# Nanobody recognition of an S4 domain-containing protein

The target is an RNA-binding S4 domain-containing protein from Actinomycetes.

Target sequence: MYDVTIRDDSIRLGQFLKLANLIESGAEAKEVIADGLVTVNGEVEIRRGRQLTLGDVVEVGGMSVRVAREEV

Starting nanobody, numbered sequentially along the chain: QVQLQESGGGLVQPGGSLRLSCAASGRTISDMHGSWFRQAPGKEREFVATAAARRGWKFYADSVQGRFTVSRDNAKNTVYLQMNSLKPEDTAVYYCAIREPPEGRRTYEYWGQGTQVTVSS

Predicted complex (target, then binder):
């Protein structure tokens, strides 16, 4: 598991997957999320607009990444 | 429900190849995601690869990218893991996991019993 940093205090799930290079496009993110390939903190999430906050753990197809923040 | 039988493990020299199979029974798994995980002695179970149910999506752990290929054959109700260029670090028990499509926010996973892969000179 590794960290992916975000600029703000939160990020939408679909944007996070693209930021983390776990998907190639926004259309792909929507399909991957709807198909149940994504969990947040161990629970399947089907809403691409789900707000993620620092420390959330996102799993895509079994690969886990953690939402982190760059120090200010 | 779904029962999973892994096979294809064994002892192989470094640089060798093995092909793991995960044959499912009980239900058709064509609409389910097929994944491989592994666990070496004294280590936590780690993700290896996933073959998604649709669109041909495949996901790989960085440690196996370019060496392993996950695939599926829906006619045989089976998920495969082709392992090439094997290293001693790949020695582990390999587990197949199958995840149902979600019903709302719920999903259910099925796990096999594992197959041993040993990479040793």
């Amino acid at each position: 598991m590794y960290d992916v940093t975000i600029r703000d205090d939160s990020i939408r799930l679909g944007q996070f997957l693209k930021l983390a290079n776990l998907i190639e496009s926004g259309a792909e993110a929507k399909e991957v999320i709807a198909d149940g390939l994504v969990t947040v903190n161990g629970e399947v999430e089907i809403r691409r607009g789900r707000q993620l906050t620092l420390g959330d753990v996102v799993e895509v197809g079994g690969m886990s990444v953690r939402v982190a923040r760059e120090e200010v | 429900q779904v029962q999973l039988q892994e096979s294809g493990g064994g002892l192989v020299q470094p640089g060798g190849s093995l092909r793991l199979s995960c044959a499912a029974s009980g239900r058709t798994i064509s609409d389910m995601h097929g994944s491989w995980f592994r666990q070496a002695p004294g280590k936590e179970r780690e993700f290896v690869a996933t073959a998604a149910a649709r669109r041909g999506w495949k996901f790989y752990a960085d440690s196996v990218q370019g060496r392993f290929t996950v695939s599926r054959d829906n006619a045989k109700n089976t998920v495969y893991l082709q392992m090439n260029s094997l290293k001693p670090e790949d020695t582990a028990v390999y587990y197949c996991a199958i995840r149902e499509p979600p019903e709302g926010r719920r999903t259910y996973e099925y796990w096999g019993q594992g197959t041993q892969v040993t990479v040793s000179s």

All structures and binding effects described here are inferred by computation rather than observed.

## 1. Thr50Ile + Arg54Ala + Arg105Pro

The starting binder, the first incumbent, has no reliable pose, so its Thr50 and Arg54 (CDR2) and Arg105 (CDR3) have no assignable partners. Relative to it, these substitutions seem to disfavor complex formation. The pose stays unresolved, and they are dropped.

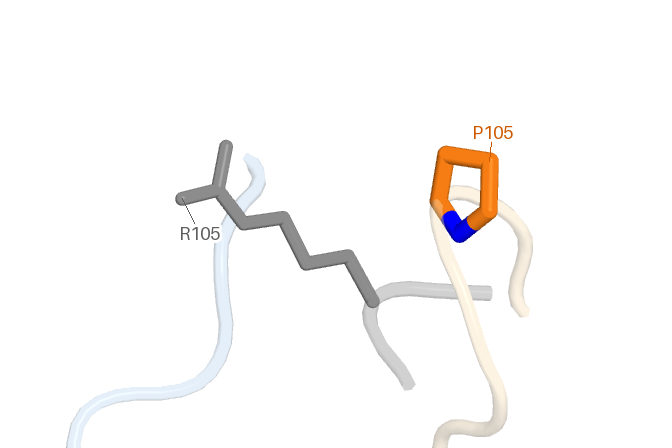
Arg105Pro, old binder overlaid on the new pose, with no target residue near enough to draw; close-ups show old side chains gray, new ones orange and target residues blue. Each close-up shows one of several predicted models, with close polar atoms joined by dashes; only those that persist from model to model count as bonds in the text.

## 2. His33Leu + Trp57Asp

The binder's His33 (CDR1) and Trp57 (CDR2), both without defined contacts, give up their rings for an aliphatic and an acidic side chain. So changed, the binder is probably weaker than the incumbent. No dependable pose emerges to explain why.

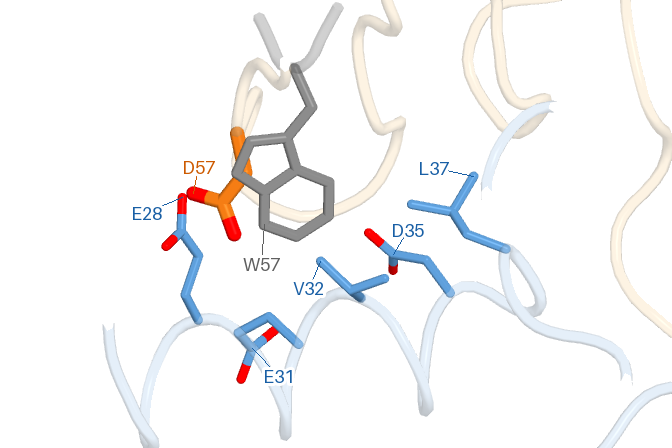
Trp57Asp with target Glu28, Glu31, Val32, Asp35 and Leu37.

## 3. Thr50Tyr + Arg54His + Arg105Ile + Thr107Trp

Two binder threonines become aromatic and two arginines are replaced, none with known partners. This design is predicted to bind more weakly than the incumbent. The added bulk yields no settled interface.

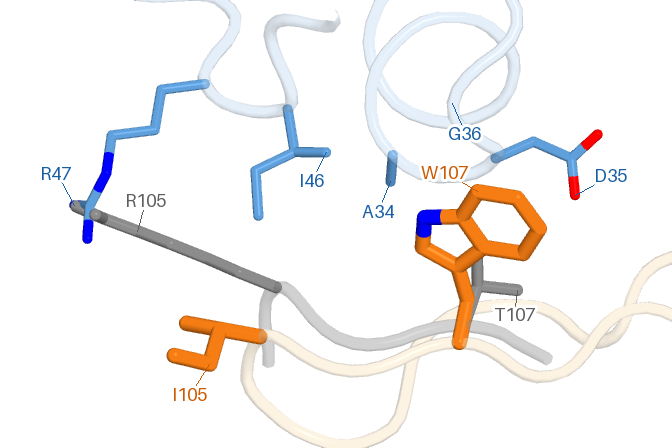
Thr107Trp and Arg105Ile, old binder overlaid on the new pose, with target Ala34, Asp35, Gly36, Ile46 and Arg47.

## 4. Arg54Gln + Arg55Glu + Phe59Met + Arg99Leu

These substitutions remove positive charge and a ring from the binder's CDR2 and CDR3, where contacts are still undefined. They appear to impair predicted binding. The target is acidic overall, so the charge shift may be unhelpful, but no reliable pose supports this.

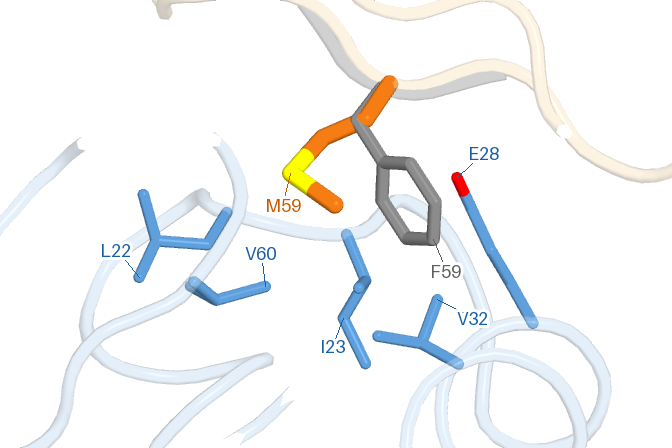
Phe59Met, old binder overlaid on the new pose, with target Leu22, Ile23, Glu28, Val32 and Val60.

## 5. His33Tyr + Arg55Tyr

Tyrosine replaces the binder's His33 and Arg55, neither yet placed against the target. Relative to the incumbent, the pair seems to disfavor the modelled complex. Placement remains uncertain.

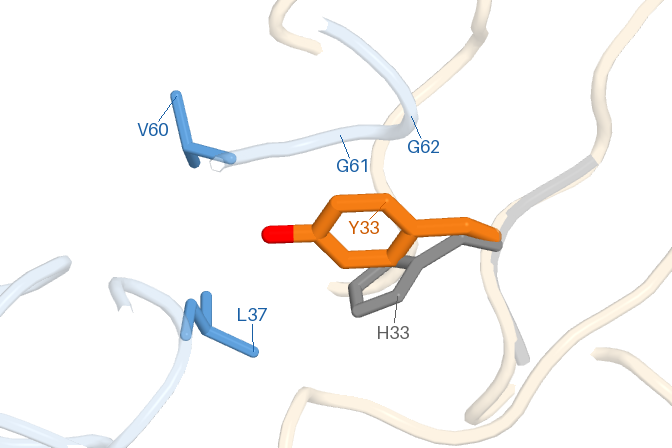
His33Tyr, old binder overlaid on the new pose, with target Leu37, Val60, Gly61 and Gly62.

## 6. Ala52Pro + Arg105Lys

Proline constrains the binder's CDR2, while lysine keeps the charge in CDR3; neither old residue has an established partner. The result is probably a weaker binder than the incumbent, again without a trustworthy pose.

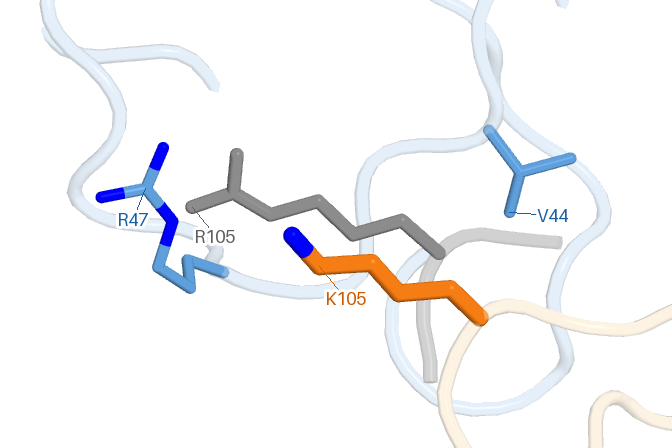
Arg105Lys with target Val44 and Arg47.

## 7. Ala52His + Arg54Glu

The binder's Ala52 grows and its Arg54 reverses charge, both from undefined surroundings. This design is expected to bind more weakly, for no identifiable structural reason. The starting sequence remains the incumbent.

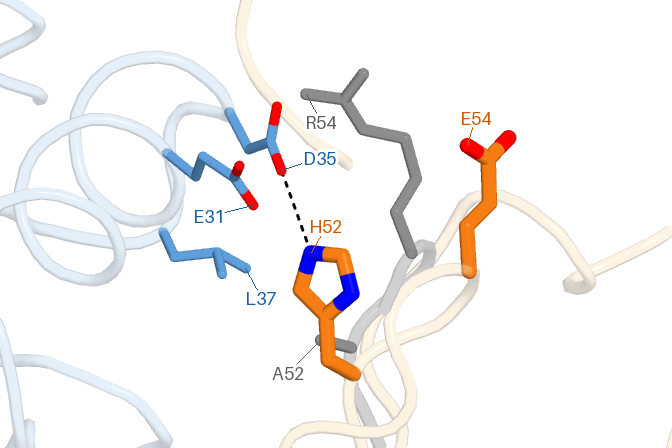
Ala52His and Arg54Glu with target Glu31, Asp35 and Leu37.

## 8. Trp57Tyr + Phe59Trp

Two CDR2 aromatics without assigned contacts are exchanged, one shrinking and one growing. The pair appears to improve predicted binding and is carried forward.

A credible pose now emerges. Binder Tyr57 lies against Glu28 and Val32 of a target helix and hydrogen-bonds to its Glu31. Binder Trp59 packs against target Val32, Leu37 and Val60 and hydrogen-bonds to the Leu22 backbone. Tyrosine plausibly suits the boundary between nonpolar and acidic surface, offering both a ring and a hydroxyl, though neither substitution is tested alone.

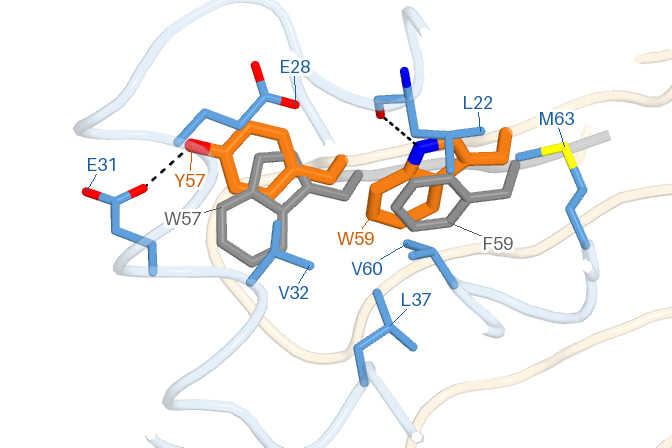
Phe59Trp and Trp57Tyr with target Leu22, Glu28, Glu31, Val32, Leu37, Val60 and Met63.

## 9. Tyr57Arg + Arg105Gly

Binder Tyr57 contacts target Glu28, Glu31 and Val32, while Arg105 forms a backbone-to-backbone hydrogen bond with target Val44. Relative to the incumbent, replacing both seems to leave predicted complex formation about unchanged, and the incumbent stands.

Arg57 forms a salt bridge with target Glu28 and a hydrogen bond to the Leu22 backbone, while Gly105 has no lasting contact. Elsewhere, binder His33, Trp59 and Arg99 gain contacts, but Arg55 loses its salt bridge to target Asp35 and Pro102 leaves target Val44. Gains and losses may cancel.

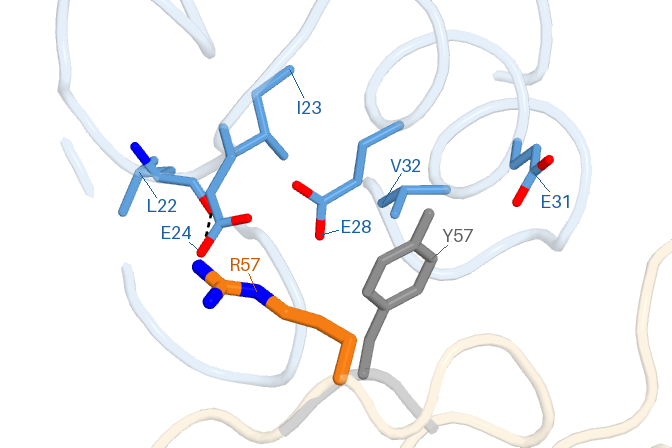
Tyr57Arg with target Leu22, Ile23, Glu24, Glu28, Glu31 and Val32.

## 10. Tyr57His + Arg99His + Gly104Tyr + Thr107Val

Binder Tyr57 sits on the target helix, Arg99 pairs with target Glu59, and Gly104 grazes target Val44, against which Thr107 packs. Carrying these substitutions, the binder is probably weaker than the incumbent. The pose becomes unreliable; lost charge pairing or crowding near target Val44 could contribute.

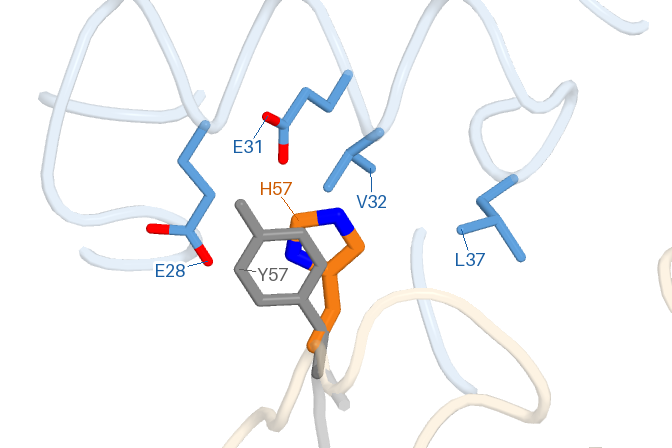
Tyr57His with target Glu28, Glu31, Val32 and Leu37.

## 11. Trp59Phe + Pro102Arg + Arg106Gly + Tyr108Pro

Binder Trp59 covers the nonpolar patch and bonds to the target Leu22 backbone. In CDR3, Pro102 rests on target Gly36 and Val44, Arg106 brushes Val44, and Tyr108 has no steady partner. This design is predicted to bind more strongly and becomes the incumbent.

The restored Phe59 gives up the hydrogen bond but covers target Val32, Leu37, Val60 and Gly61, and binder Ala52 now meets Leu37. Arg102 packs on target Asp35 and bonds to the Ala34 backbone; Pro108 makes no steady contact. Binder Gly104 and Gly106 pair backbone to backbone with target Val44 and Gly42, respectively, while Arg105 loses its Val44 bond. Binder Arg99 trades target Glu59 for the Gly36 backbone. Glycine's flexibility may permit this new CDR3 fit, although the credit belongs to the set.

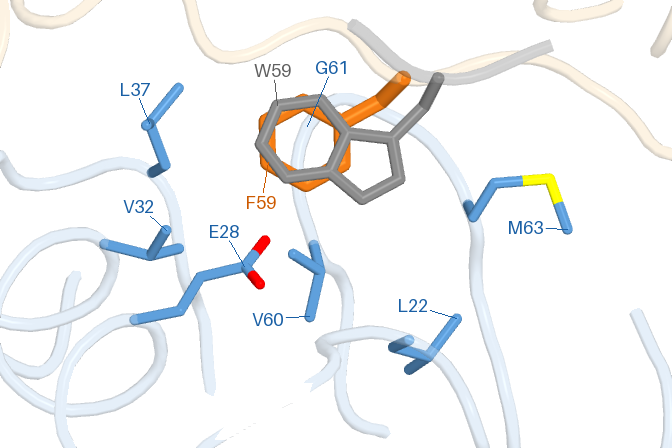
Trp59Phe with target Leu22, Glu28, Val32, Leu37, Val60, Gly61 and Met63.

## 12. Ala52Thr + Arg55Tyr

Binder Ala52 packs against target Leu37, and Arg55 forms salt bridges with target Glu31 and Asp35. The substitutions appear to impair predicted binding severely and are rejected. No reliable pose survives. A branched side chain may crowd Leu37, and tyrosine cannot supply the lost positive charge, but the effects are not separated.

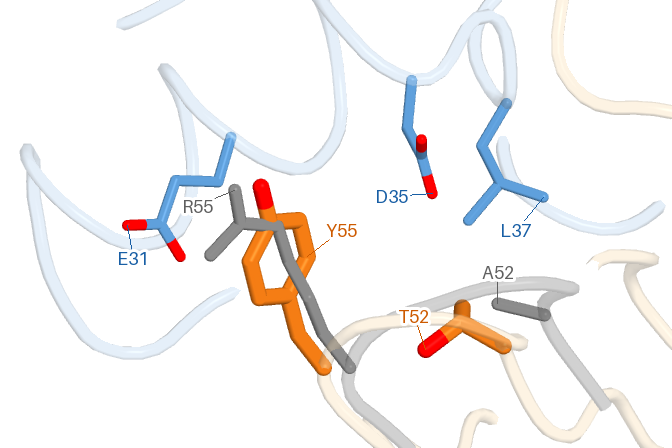
Arg55Tyr and Ala52Thr with target Glu31, Asp35 and Leu37.

## 13. Thr28Ser + Pro101Ile + Glu103Ser

Binder Thr28 (CDR1) has no steady contact, while Pro101 and Glu103 only skim target Asp35 and Val44, respectively. Relative to the incumbent, these substitutions seem to favor the modelled complex, and all are kept.

Ile101 now packs against target Asp35, Ser103 stays marginal, and Ser28 remains without a partner. Closer packing may help, as may removing a negative charge near an acidic surface.

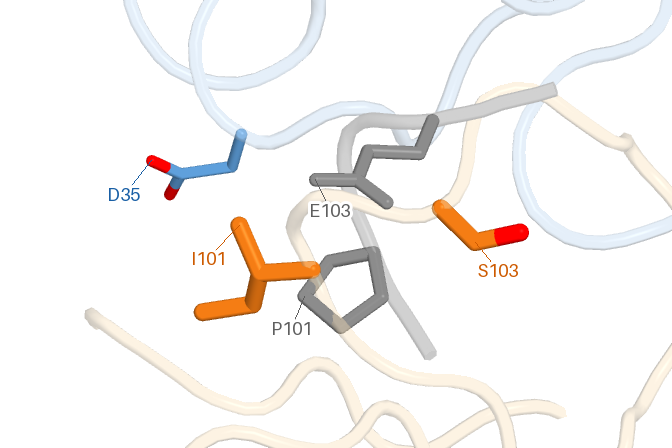
Pro101Ile and Glu103Ser with target Asp35.

## 14. His33Arg + Thr50Leu + Arg54Lys

Binder His33 packs on target Asp35 and Leu37 and hydrogen-bonds to the Asp35 backbone. Thr50 packs on target Gly61 and bonds to its backbone, and Arg54 leans on Asp35. With all three replaced, the binder is probably far weaker than the incumbent.

The pose is no longer dependable. Leucine lacks threonine's hydroxyl, and arginine may fit poorly where a compact ring sat, suggesting that positive charge cannot stand in for shape.

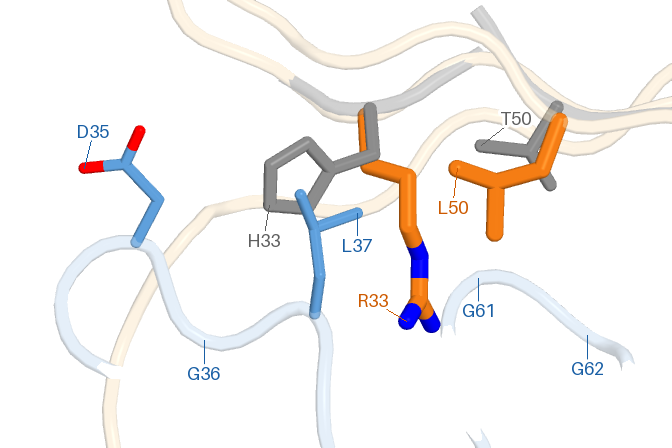
His33Arg and Thr50Leu, variant overlaid on the earlier pose, with target Asp35, Gly36, Leu37, Gly61 and Gly62.

## 15. Met32Tyr + Arg105Ser

Binder Met32 (CDR1) has no persistent contact, and Arg105 only grazes target Val44. This design is predicted to bind more strongly and becomes the incumbent. Tyr32 also lacks a steady partner, and Ser105 lightly touches target Gly42 and Val44, so the contacts do not explain the gain.

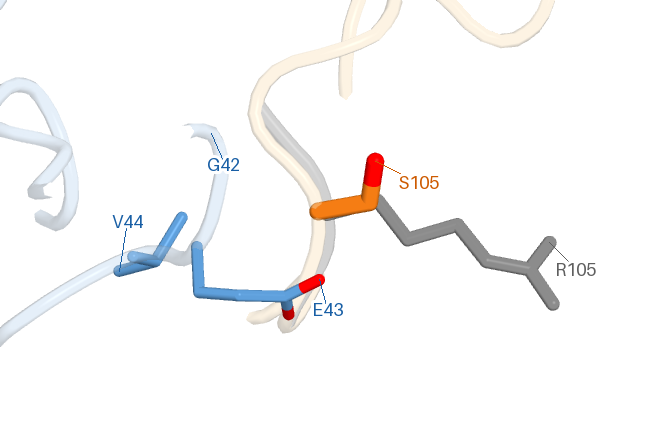
Arg105Ser with target Gly42, Glu43 and Val44.

## 16. His33Ile + Arg55Lys + Ile101Leu

Binder His33 engages target Asp35 and Leu37. Arg55 bridges to Asp35, packs on target Glu31 and bonds to its backbone, while Ile101 now only brushes target Asp35 and Gly36. The substitutions appear to impair predicted binding greatly and are discarded.

Ile33 retains only target Leu37, and Lys55 packs and pairs with Glu31 alone; Leu101 packs on Asp35. Losing the polar contacts to Asp35 is a plausible cause, and its new packing partner apparently cannot compensate.

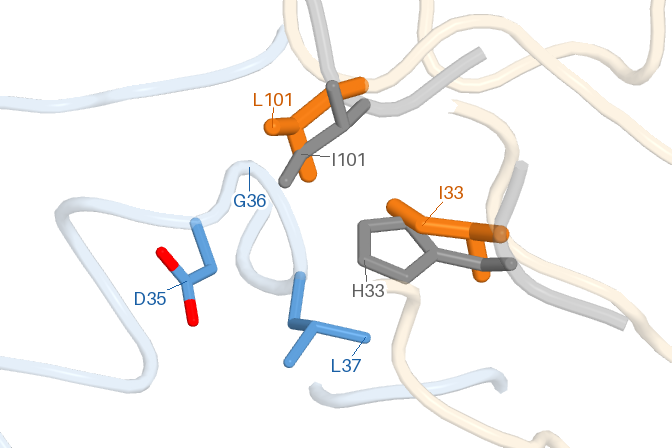
His33Ile and Ile101Leu with target Asp35, Gly36 and Leu37.

## 17. Arg55His + Ser105Val

Binder Arg55 spans target Glu31 and Asp35, and Ser105 lies lightly against target Gly42 and Val44. Relative to the incumbent, this pair seems to leave predicted complex formation essentially unaffected, and it is not adopted.

His55 keeps only the packing on Glu31, and Val105 grazes Val44. Binder Ala52 loses target Leu37, and Gly106 loses its bond to target Gly42. The Arg55 salt bridge thus looks dispensable here, which casts suspicion on His33Ile in the preceding design without proving it responsible.

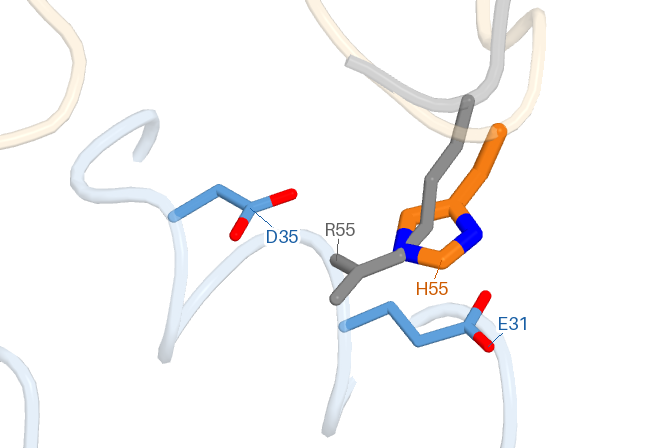
Arg55His with target Glu31 and Asp35.

## 18. Tyr57Trp + Ile101Val + Ser105Arg + Pro108Tyr

Binder Tyr57 packs on target Glu28, Glu31 and Val32 and hydrogen-bonds to Glu31. Ile101 and Ser105 make only glancing contacts, and Pro108 no steady ones. Carrying these substitutions, the binder is probably much weaker, and the incumbent stands.

Trp57 extends its packing to target Leu37 and bonds to Asp35 instead of Glu31. Val101 and Arg105 remain marginal and Tyr108 unengaged. Binder Arg102 regains its bond to the target Ala34 backbone, but His33 and Arg54 stop packing on Asp35. The larger ring may disturb these neighbors, though it is not tested alone.

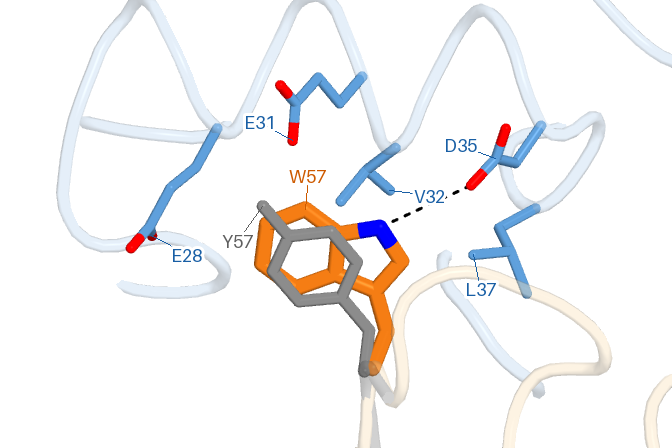
Tyr57Trp with target Glu28, Glu31, Val32, Asp35 and Leu37.

## What the target favors

Design 15 is the best overall, with a confidently modelled interface and far better predicted binding than the start. It carries Thr28Ser + Met32Tyr + Trp57Tyr + Pro101Ile + Pro102Arg + Glu103Ser + Arg105Ser + Arg106Gly + Tyr108Pro.

Final sequence: QVQLQESGGGLVQPGGSLRLSCAASGRSISDYHGSWFRQAPGKEREFVATAAARRGYKFYADSVQGRFTVSRDNAKNTVYLQMNSLKPEDTAVYYCAIREIRSGSGTPEYWGQGTQVTVSS

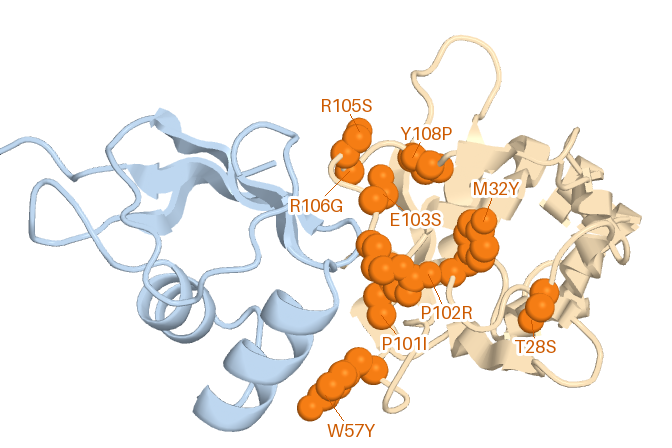
The final complex, target pale blue and binder pale orange, with side chains that differ from the start as orange spheres.

Along the target's acidic helix, the predictions favor binder Tyr57 for ring packing and a hydrogen bond to Glu31, with His33, Arg54 and Arg55 around target Asp35. Designs with Arg57 or His55 hold about level, so those positions allow some latitude.

On the nonpolar patch of target Val32, Leu37 and Val60, they favor an aromatic binder Phe59, with a small Ala52 beside Leu37. Binder Thr50 offers a small polar group to the target Gly61 backbone, and framework Phe47 covers target Gly61, Gly62 and Met63. CDR3 recognizes target backbone, with Arg99 bonding to Gly36, Gly104 to Val44 and Gly106 to Gly42.

The predictions caution against replacing binder His33 or Thr50, enlarging Ala52 or Gly104, returning tryptophan to position 57, and placing acidic residues in CDR2. Each warning rests on combined substitutions, so it applies most firmly to the combinations tried.